The binder covers a largely helical surface of a LexA repressor DNA-binding domain-containing protein from unclassified Candidatus Saccharibacteria. Leucines, isoleucines and alanines form a nonpolar patch there, with charged and polar side chains around it.

Target sequence: MADRSSKKQRELLLFIDGFIKGNGYGPSYREVMRALGYKSVSTVAIHVNGLIEKGYLRKKDHSARSIEVVTLQDEVAPNTEPKASSAVTQLEEEIQRRLSASGRNEKEISILIEAATILGSKKVEDFRRDLAS

Starting design, a minibinder of 66 residues: SSIKEEIEKYKERLKEAIKRGASYRELIDEFIEFIYFLLQRGMSREEKKKYLIEYLEEMIEAPEEQ

Predicted complex (target, then binder):
Amino acid sequence: MADRSSKKQRELLLFIDGFIKGNGYGPSYREVMRALGYKSVSTVAIHVNGLIEKGYLRKKDHSARSIEVVTLQDEVAPNTEPKASSAVTQLEEEIQRRLSASGRNEKEISILIEAATILGSKKVEDFRRDLAS
Amino acid sequence: SSIKEEIEKYKERLKEAIKRGASYRELIDEFIEFIYFLLQRGMSREEKKKYLIEYLEEMIEAPEEQ
């Protein structure tokens, strides 16, 4: 579910990604605060934790510079297109929620799966199997 | 009317629903109607993907508070 801080979280993700590409390591929360105009490092931490929960970031350890962007660039994806990734992830979560709910509407779930297919979700075959069961 | 005009109508309905404080369930139901509309048209997969991403970005991103 989108919330009121998603624009700031997207700006944060883009800054962290660019910082890592330019420096080879993640920015400290103080550097983020200064670059993006946050009022405190606590606010930065809240938004970073939100991005970690969404799967866009991870911390390798507890050090200040251990933030990494979770991208397909480290595995498969050559570019940073976090918008498509976020949309696909949220759609996948909604499909899973509906598959798990009692009284599911198979037609509506099928329509959502078609959107996931268009968006390139790797979970589509699993979803189709679960719907057919 | 054109396919682009119909897409704008779906986007306008989404924006108005968000402004009214519509529930997450209502927003997802609107999204399902939009998906179905796109599936009935003869546009390319890349065009469908573009419009789906644009629609989802409107639904996911919160309005700026400041």
């Amino acid at each position: 579910m989108a919330d009121r801080s998603s624009k700031k979280q997207r700006e944060l993700l883009l800054f962290i990604d660019g910082f890592i590409k330019g420096n080879g390591y993640g920015p400290s929360y103080r550097e983020v605060m200064r670059a993006l105009g946050y009022k405190s490092v606590s606010t930065v931490a809240i938004h970073v934790n939100g991005l970690i929960e969404k799967g866009y970031l991870r911390k390798k350890d507890h050090s200040a510079r251990s933030i990494e962007v979770v991208t397909l660039q480290d595995e498969v994806a050559p570019n940073t297109e976090p918008k498509a990734s976020s949309a696909v992830t949220q759609l996948e979560e909604e499909i899973q929620r509906r598959l798990s709910a009692s009284g599911r509407n198979e037609k509506e779930i099928s329509i959502l799966i078609e959107a996931a297919t268009i968006l390139g979700s790797k979970k589509v075959e699993d979803f189709r199997r679960d719907l057919a069961s | 009317s054109s396919i682009k005009e119909e897409i704008e109508k779906y986007k306008e309905r989404l924006k108005e629903a968000i402004k009214r404080g519509a529930s997450y369930r209502e927003l997802i139901d609107e999204f399902i109607e939009f998906i179905y509309f796109l599936l009935q048209r003869g546009m390319s997969r890349e065009e469908k993907k573009k419009y789906l991403i644009e629609y989802l970005e409107e639904m996911i991103e919160a309005p700026e508070e400041q």

Every structure and binding outcome here is a computer prediction, not a measurement.

Two binder helices face the target. On helix 2, F31, I32 and I35 gather around target L112, and D29 forms a salt bridge with target R98. Helix 3 runs from target I118 and L119 toward K83 and A87. Each round changes the best design so far, called the reference, and is compared with it.

Round 1 makes the change L52F in helix 3, where the leucine rests against target A115, I118 and L119. This is predicted to improve binding, and the variant becomes the reference. Phenylalanine keeps the same partners, but the binder shifts, bringing its I28 against target L112 and its K49 against target L119. The larger ring probably fills the nonpolar patch more fully.

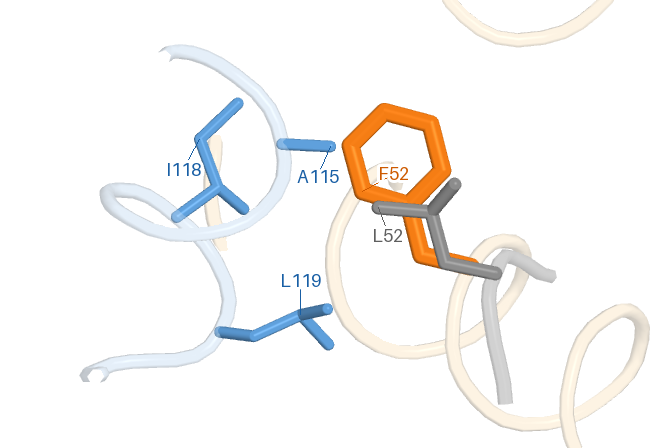
L52F is shown with the old side chain in gray, the new one in orange, and target A115, I118 and L119 in blue. Here and below, any dashes link polar atoms that lie close in one sampled model; a bond that most other predictions lack is treated as absent in the text.

Round 2 tries K48F/E57D, both in helix 3. Binder K48 lies against target I118, and E57 against target K83. The variant scores far below the reference. It has no reliable placement on the target, so there are no contacts to show which change is responsible.

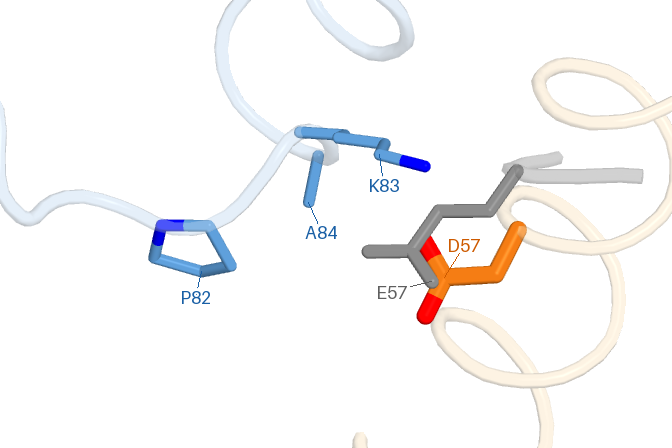
E57D is shown beside target P82, K83 and A84.

In round 3 the changes are Y24Q/I60Q. Binder Y24, in helix 2, hydrogen-bonds to the backbone of target Q90 and leans on E94, while binder I60, in helix 3, touches target A87 and Q90. The modelled interaction gets weaker. Binder Q60 keeps those contacts and adds hydrogen bonds to target S86 and Q90, but Q24 only grazes target Q90. Losing the tyrosine may cost more than the new bonds return.

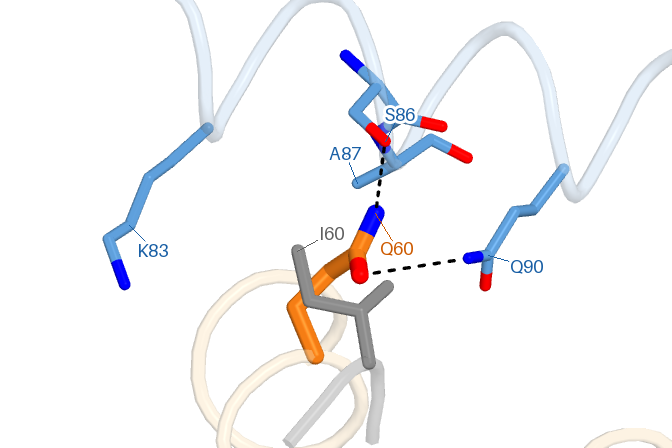
I60Q is shown with target K83, S86, A87 and Q90.

Round 4 alters neighbours in helix 3 with M59I/I60H. The methionine has no lasting contact with the target, and the isoleucine sits against target A87 and Q90. This variant is predicted to bind much more tightly, and both changes join L52F in the reference. Binder H60 lies on target S86 and A87 and hydrogen-bonds to Q90. Binder Y24 gains packing against target Q90 and a hydrogen bond to the L91 backbone, and the backbone of binder R25 bonds to target R98. Histidine seems suited to this partly polar edge, although I59, still without steady contact, could contribute indirectly.

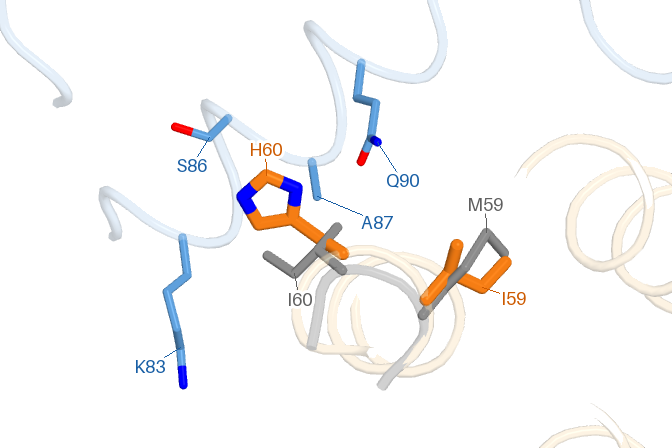
M59I/I60H is shown with target K83, S86, A87 and Q90.

Round 5 tests K4E/Y24L. Binder K4, in helix 1, makes no steady target contact, whereas Y24 bonds to the backbone of target Q90 and L91 and lies against Q90 and E94. The pair is predicted to impair binding. Leucine retains only the packing against target Q90, and although some contacts appear elsewhere, binder H60 loses its hydrogen bond and Y36 leaves target I111. The missing tyrosine ring and hydroxyl are the likely cause.

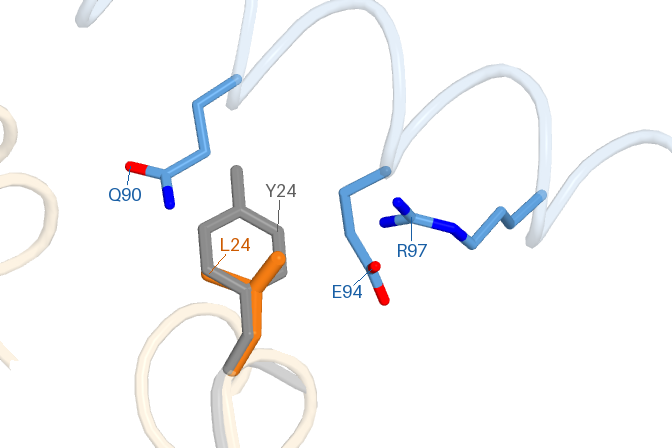
Y24L is shown near target Q90, E94 and R97.

Round 6 uses K4E/R41Q, in helix 1 and a loop, where neither original residue engages the target. Predicted binding is essentially unchanged, and the reference stays. The new side chains also stay out of the interface, which supports attributing the previous loss to Y24L.

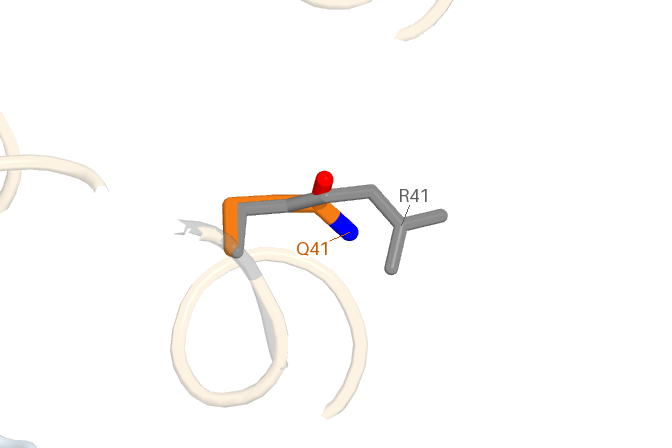
R41Q is shown with no target residue close enough to draw.

Round 7 brings K4E/I53L. Of the two original residues, only I53 in helix 3 touches the target, at L119. The variant scores about level with the reference and is not kept. Leucine holds the same contact, as might be expected of a similar nonpolar side chain. Binder K49 and L56 gain packing, while the salt bridge from binder E61 to target K83 disappears.

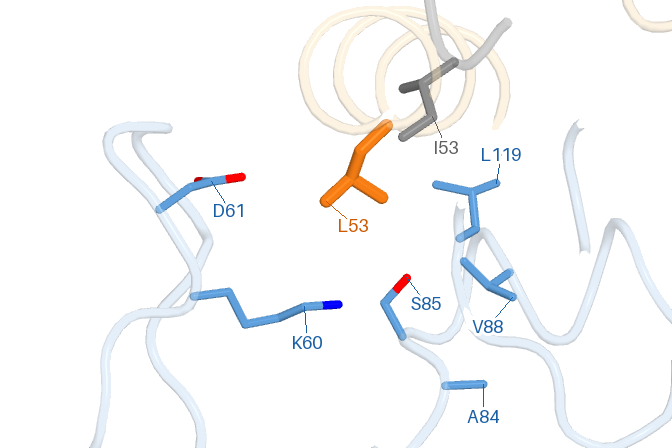
I53L is shown with target residues including A84, S85, V88 and L119.

In round 8, E8K/I53L replaces a helix 1 glutamate outside the interface along with the isoleucine against target L119. The modelled interaction is about as strong as before, so the reference stands. Binder L53 still meets target L119, and the added packing, of binder K49 on target I118 and binder L56 on target A87 and V88, brings no evident benefit.

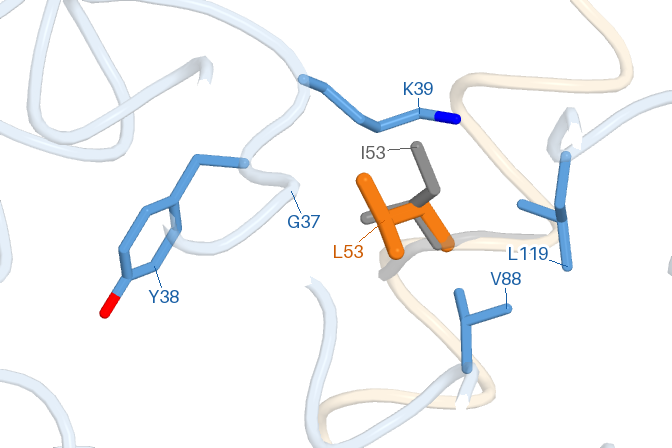
I53L is shown with target G37, Y38, K39, V88 and L119.

Round 9 makes the single change E57I. The glutamate touches target K83 but also sits near the like charge of target E81. Predicted binding hardly moves, and the change is left behind. Isoleucine rests on target A84 instead; relief from repulsion may offset the lost lysine contact.

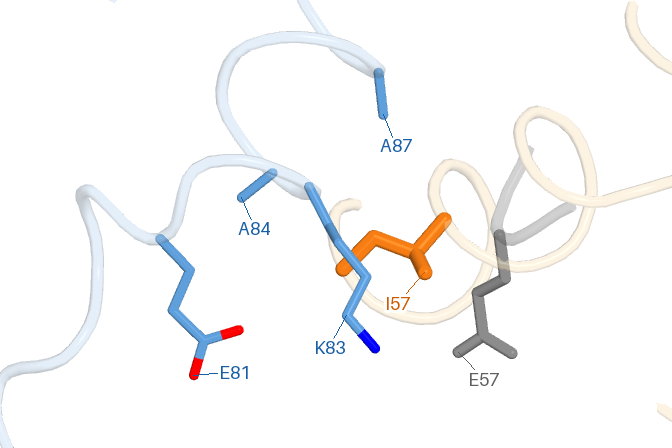
E57I is shown with target E81, K83, A84 and A87.

Round 10 combines R25Q/K48E. Binder R25, in helix 2, lies near the positive target R97 and bonds through its backbone to target R98, while binder K48 touches target I118. The variant is predicted to bind far more weakly, and no dependable bound arrangement emerges. Both variants that replace K48 have now fared badly, which suggests that the lysine matters, but each carries a second change.

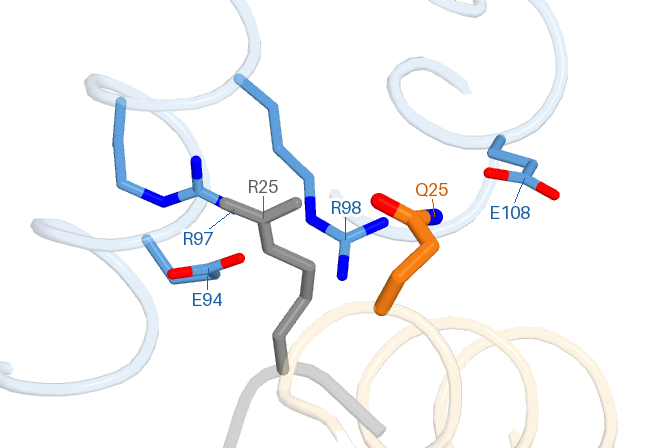
R25Q is shown with target E94, R97, R98 and E108.

Round 11 tries R25K/L56F, replacing the arginine beside target R97 and R98 and a helix 3 leucine that meets target L91. These changes are predicted to impair binding severely, leaving the binder's position uncertain. Since lysine preserves the charge, crowding by the bulkier phenylalanine is a plausible cause, though R25K cannot be excluded.

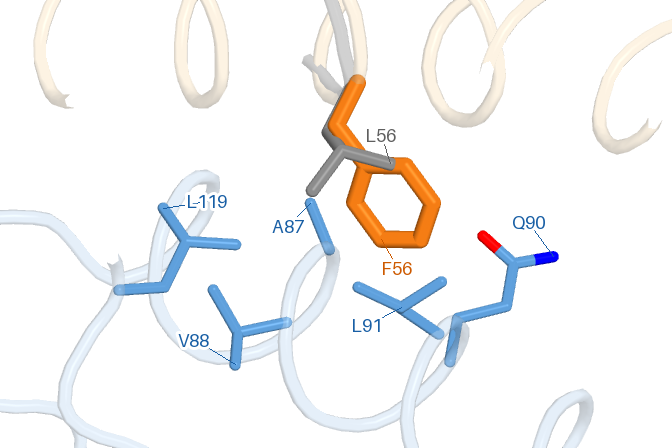
L56F is shown among target A87, V88, Q90, L91 and L119.

Round 12 turns to F31S in helix 2, where the ring lies against target L91 and A115. The modelled interaction gets much weaker. Serine makes no lasting contact, binder I35 and L56 lose target L112 and L91 respectively, and the backbone bond from binder R25 to target R98 goes. A small polar side chain probably leaves a hollow that unsettles the surrounding interface.

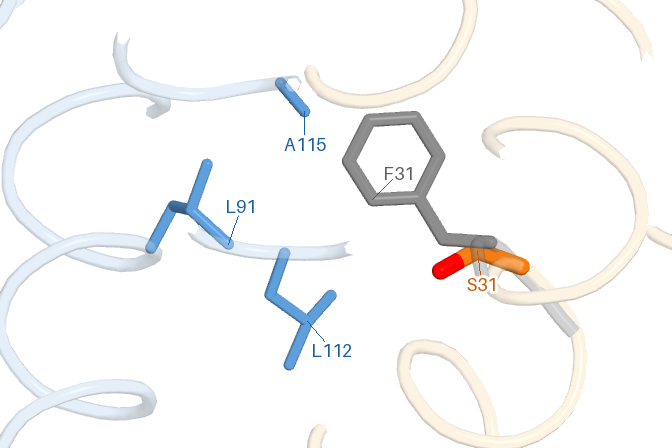
F31S is shown with target L91, L112 and A115.

In round 13, Y24E/E57I replaces the tyrosine that contacts target Q90, L91 and E94 and the glutamate beside target K83. The result scores far below the reference, with no trustworthy placement. Because E57I alone made little difference, suspicion falls on Y24E, which removes the ring and would put a negative charge near target E94.

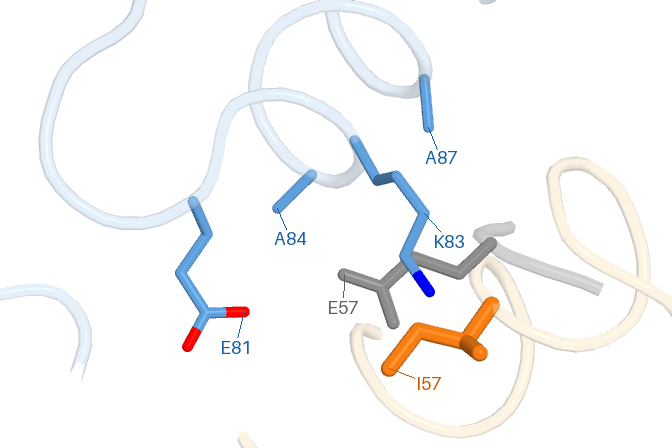
E57I is shown beside target E81, K83, A84 and A87.

Round 14 tests E8K alone, at a helix 1 position with no steady target contact. Binding is predicted to stay about the same, and the reference is retained. The lysine does not engage the target either, which probably explains why reversing the charge matters so little.

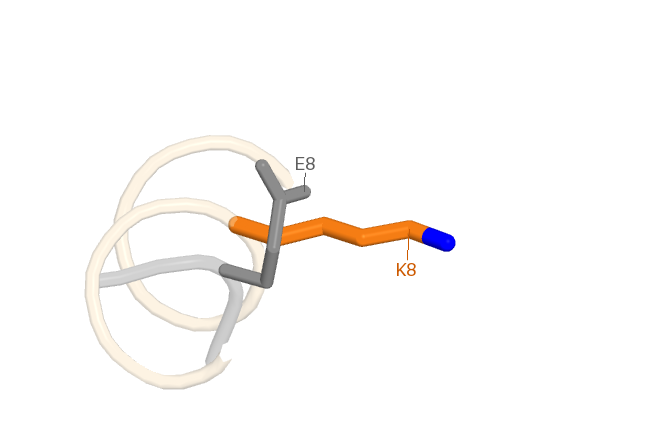
E8K is shown with no target residue near enough to appear.

Round 15 makes the change Y36D in helix 2, where tyrosine leans on target I111. The variant scores roughly even with the reference and is not adopted. Aspartate still reaches target I111, so the ring appears dispensable. Binder Y24, F31 and E61 lose contacts elsewhere, and the structure does not explain why this costs so little.

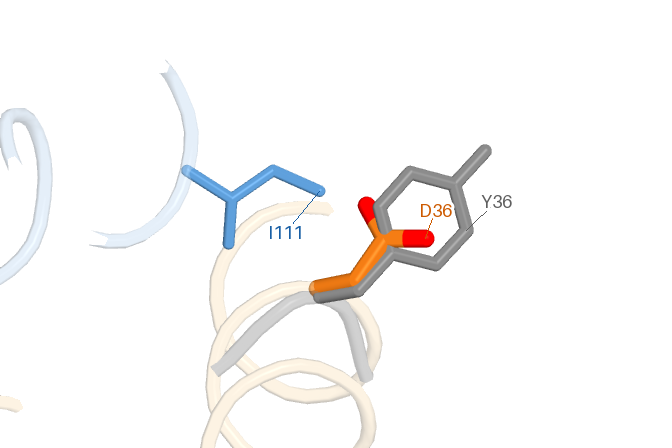
Y36D is shown next to target I111.

Round 16 applies F52L/H60F. Binder F52 covers target A115, I118 and L119, and H60 touches target S86 and A87 and hydrogen-bonds to Q90. The variant is predicted to bind much more weakly. Binder L52 misses target L119, F60 lies against target A87, Q90 and L91 without the hydrogen bond, and binder Y24 loses its bonds to the target backbone. Reduced packing and lost polar contacts may both contribute.

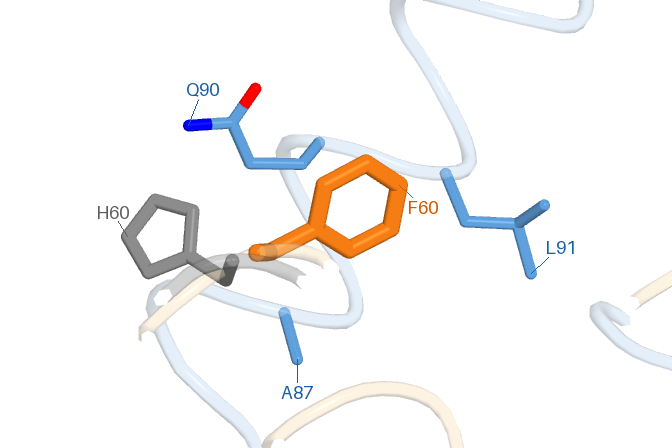
H60F is shown with target A87, Q90 and L91.

The best design overall comes from round 4. It carries L52F/M59I/I60H and is predicted to bind far more tightly than the starting design, with a confidently modelled interface.

Final sequence: SSIKEEIEKYKERLKEAIKRGASYRELIDEFIEFIYFLLQRGMSREEKKKYFIEYLEEIHEAPEEQ

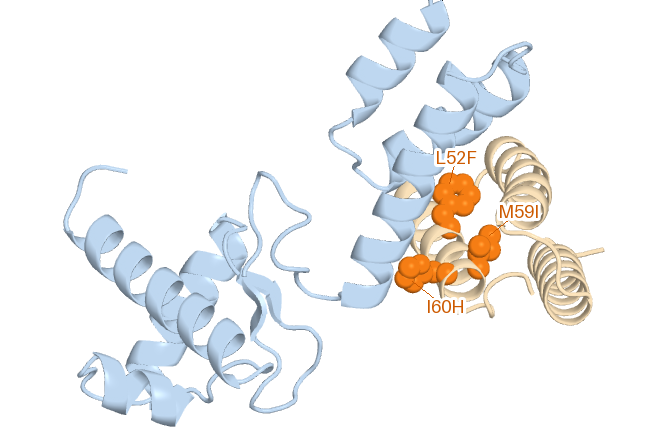
The whole final complex is shown with the target in pale blue, the binder in pale orange, and the side chains changed by L52F/M59I/I60H as orange spheres.

For this target, the predictions favor a nonpolar centre with aromatic rings at binder positions 31 and 52, the first against target L91 and A115 and the second against target A115, I118 and L119. Single changes support both. Binder I28, I32, I35 and L56 complete the packing, and position 53 accepts isoleucine or leucine. Around target Q90, the favored side chains are rings that can also hydrogen-bond: tyrosine at binder position 24 and histidine at 60, the latter tested only alongside I59.

Binder positions 4, 8, 36, 41 and 57 each tolerate a substitution with little predicted effect. The predictions argue against a small polar residue at 31 and against giving up the tyrosine at 24. On the less certain evidence of paired changes, they also favor keeping binder R25 and K48 and avoiding phenylalanine at 56 and 60.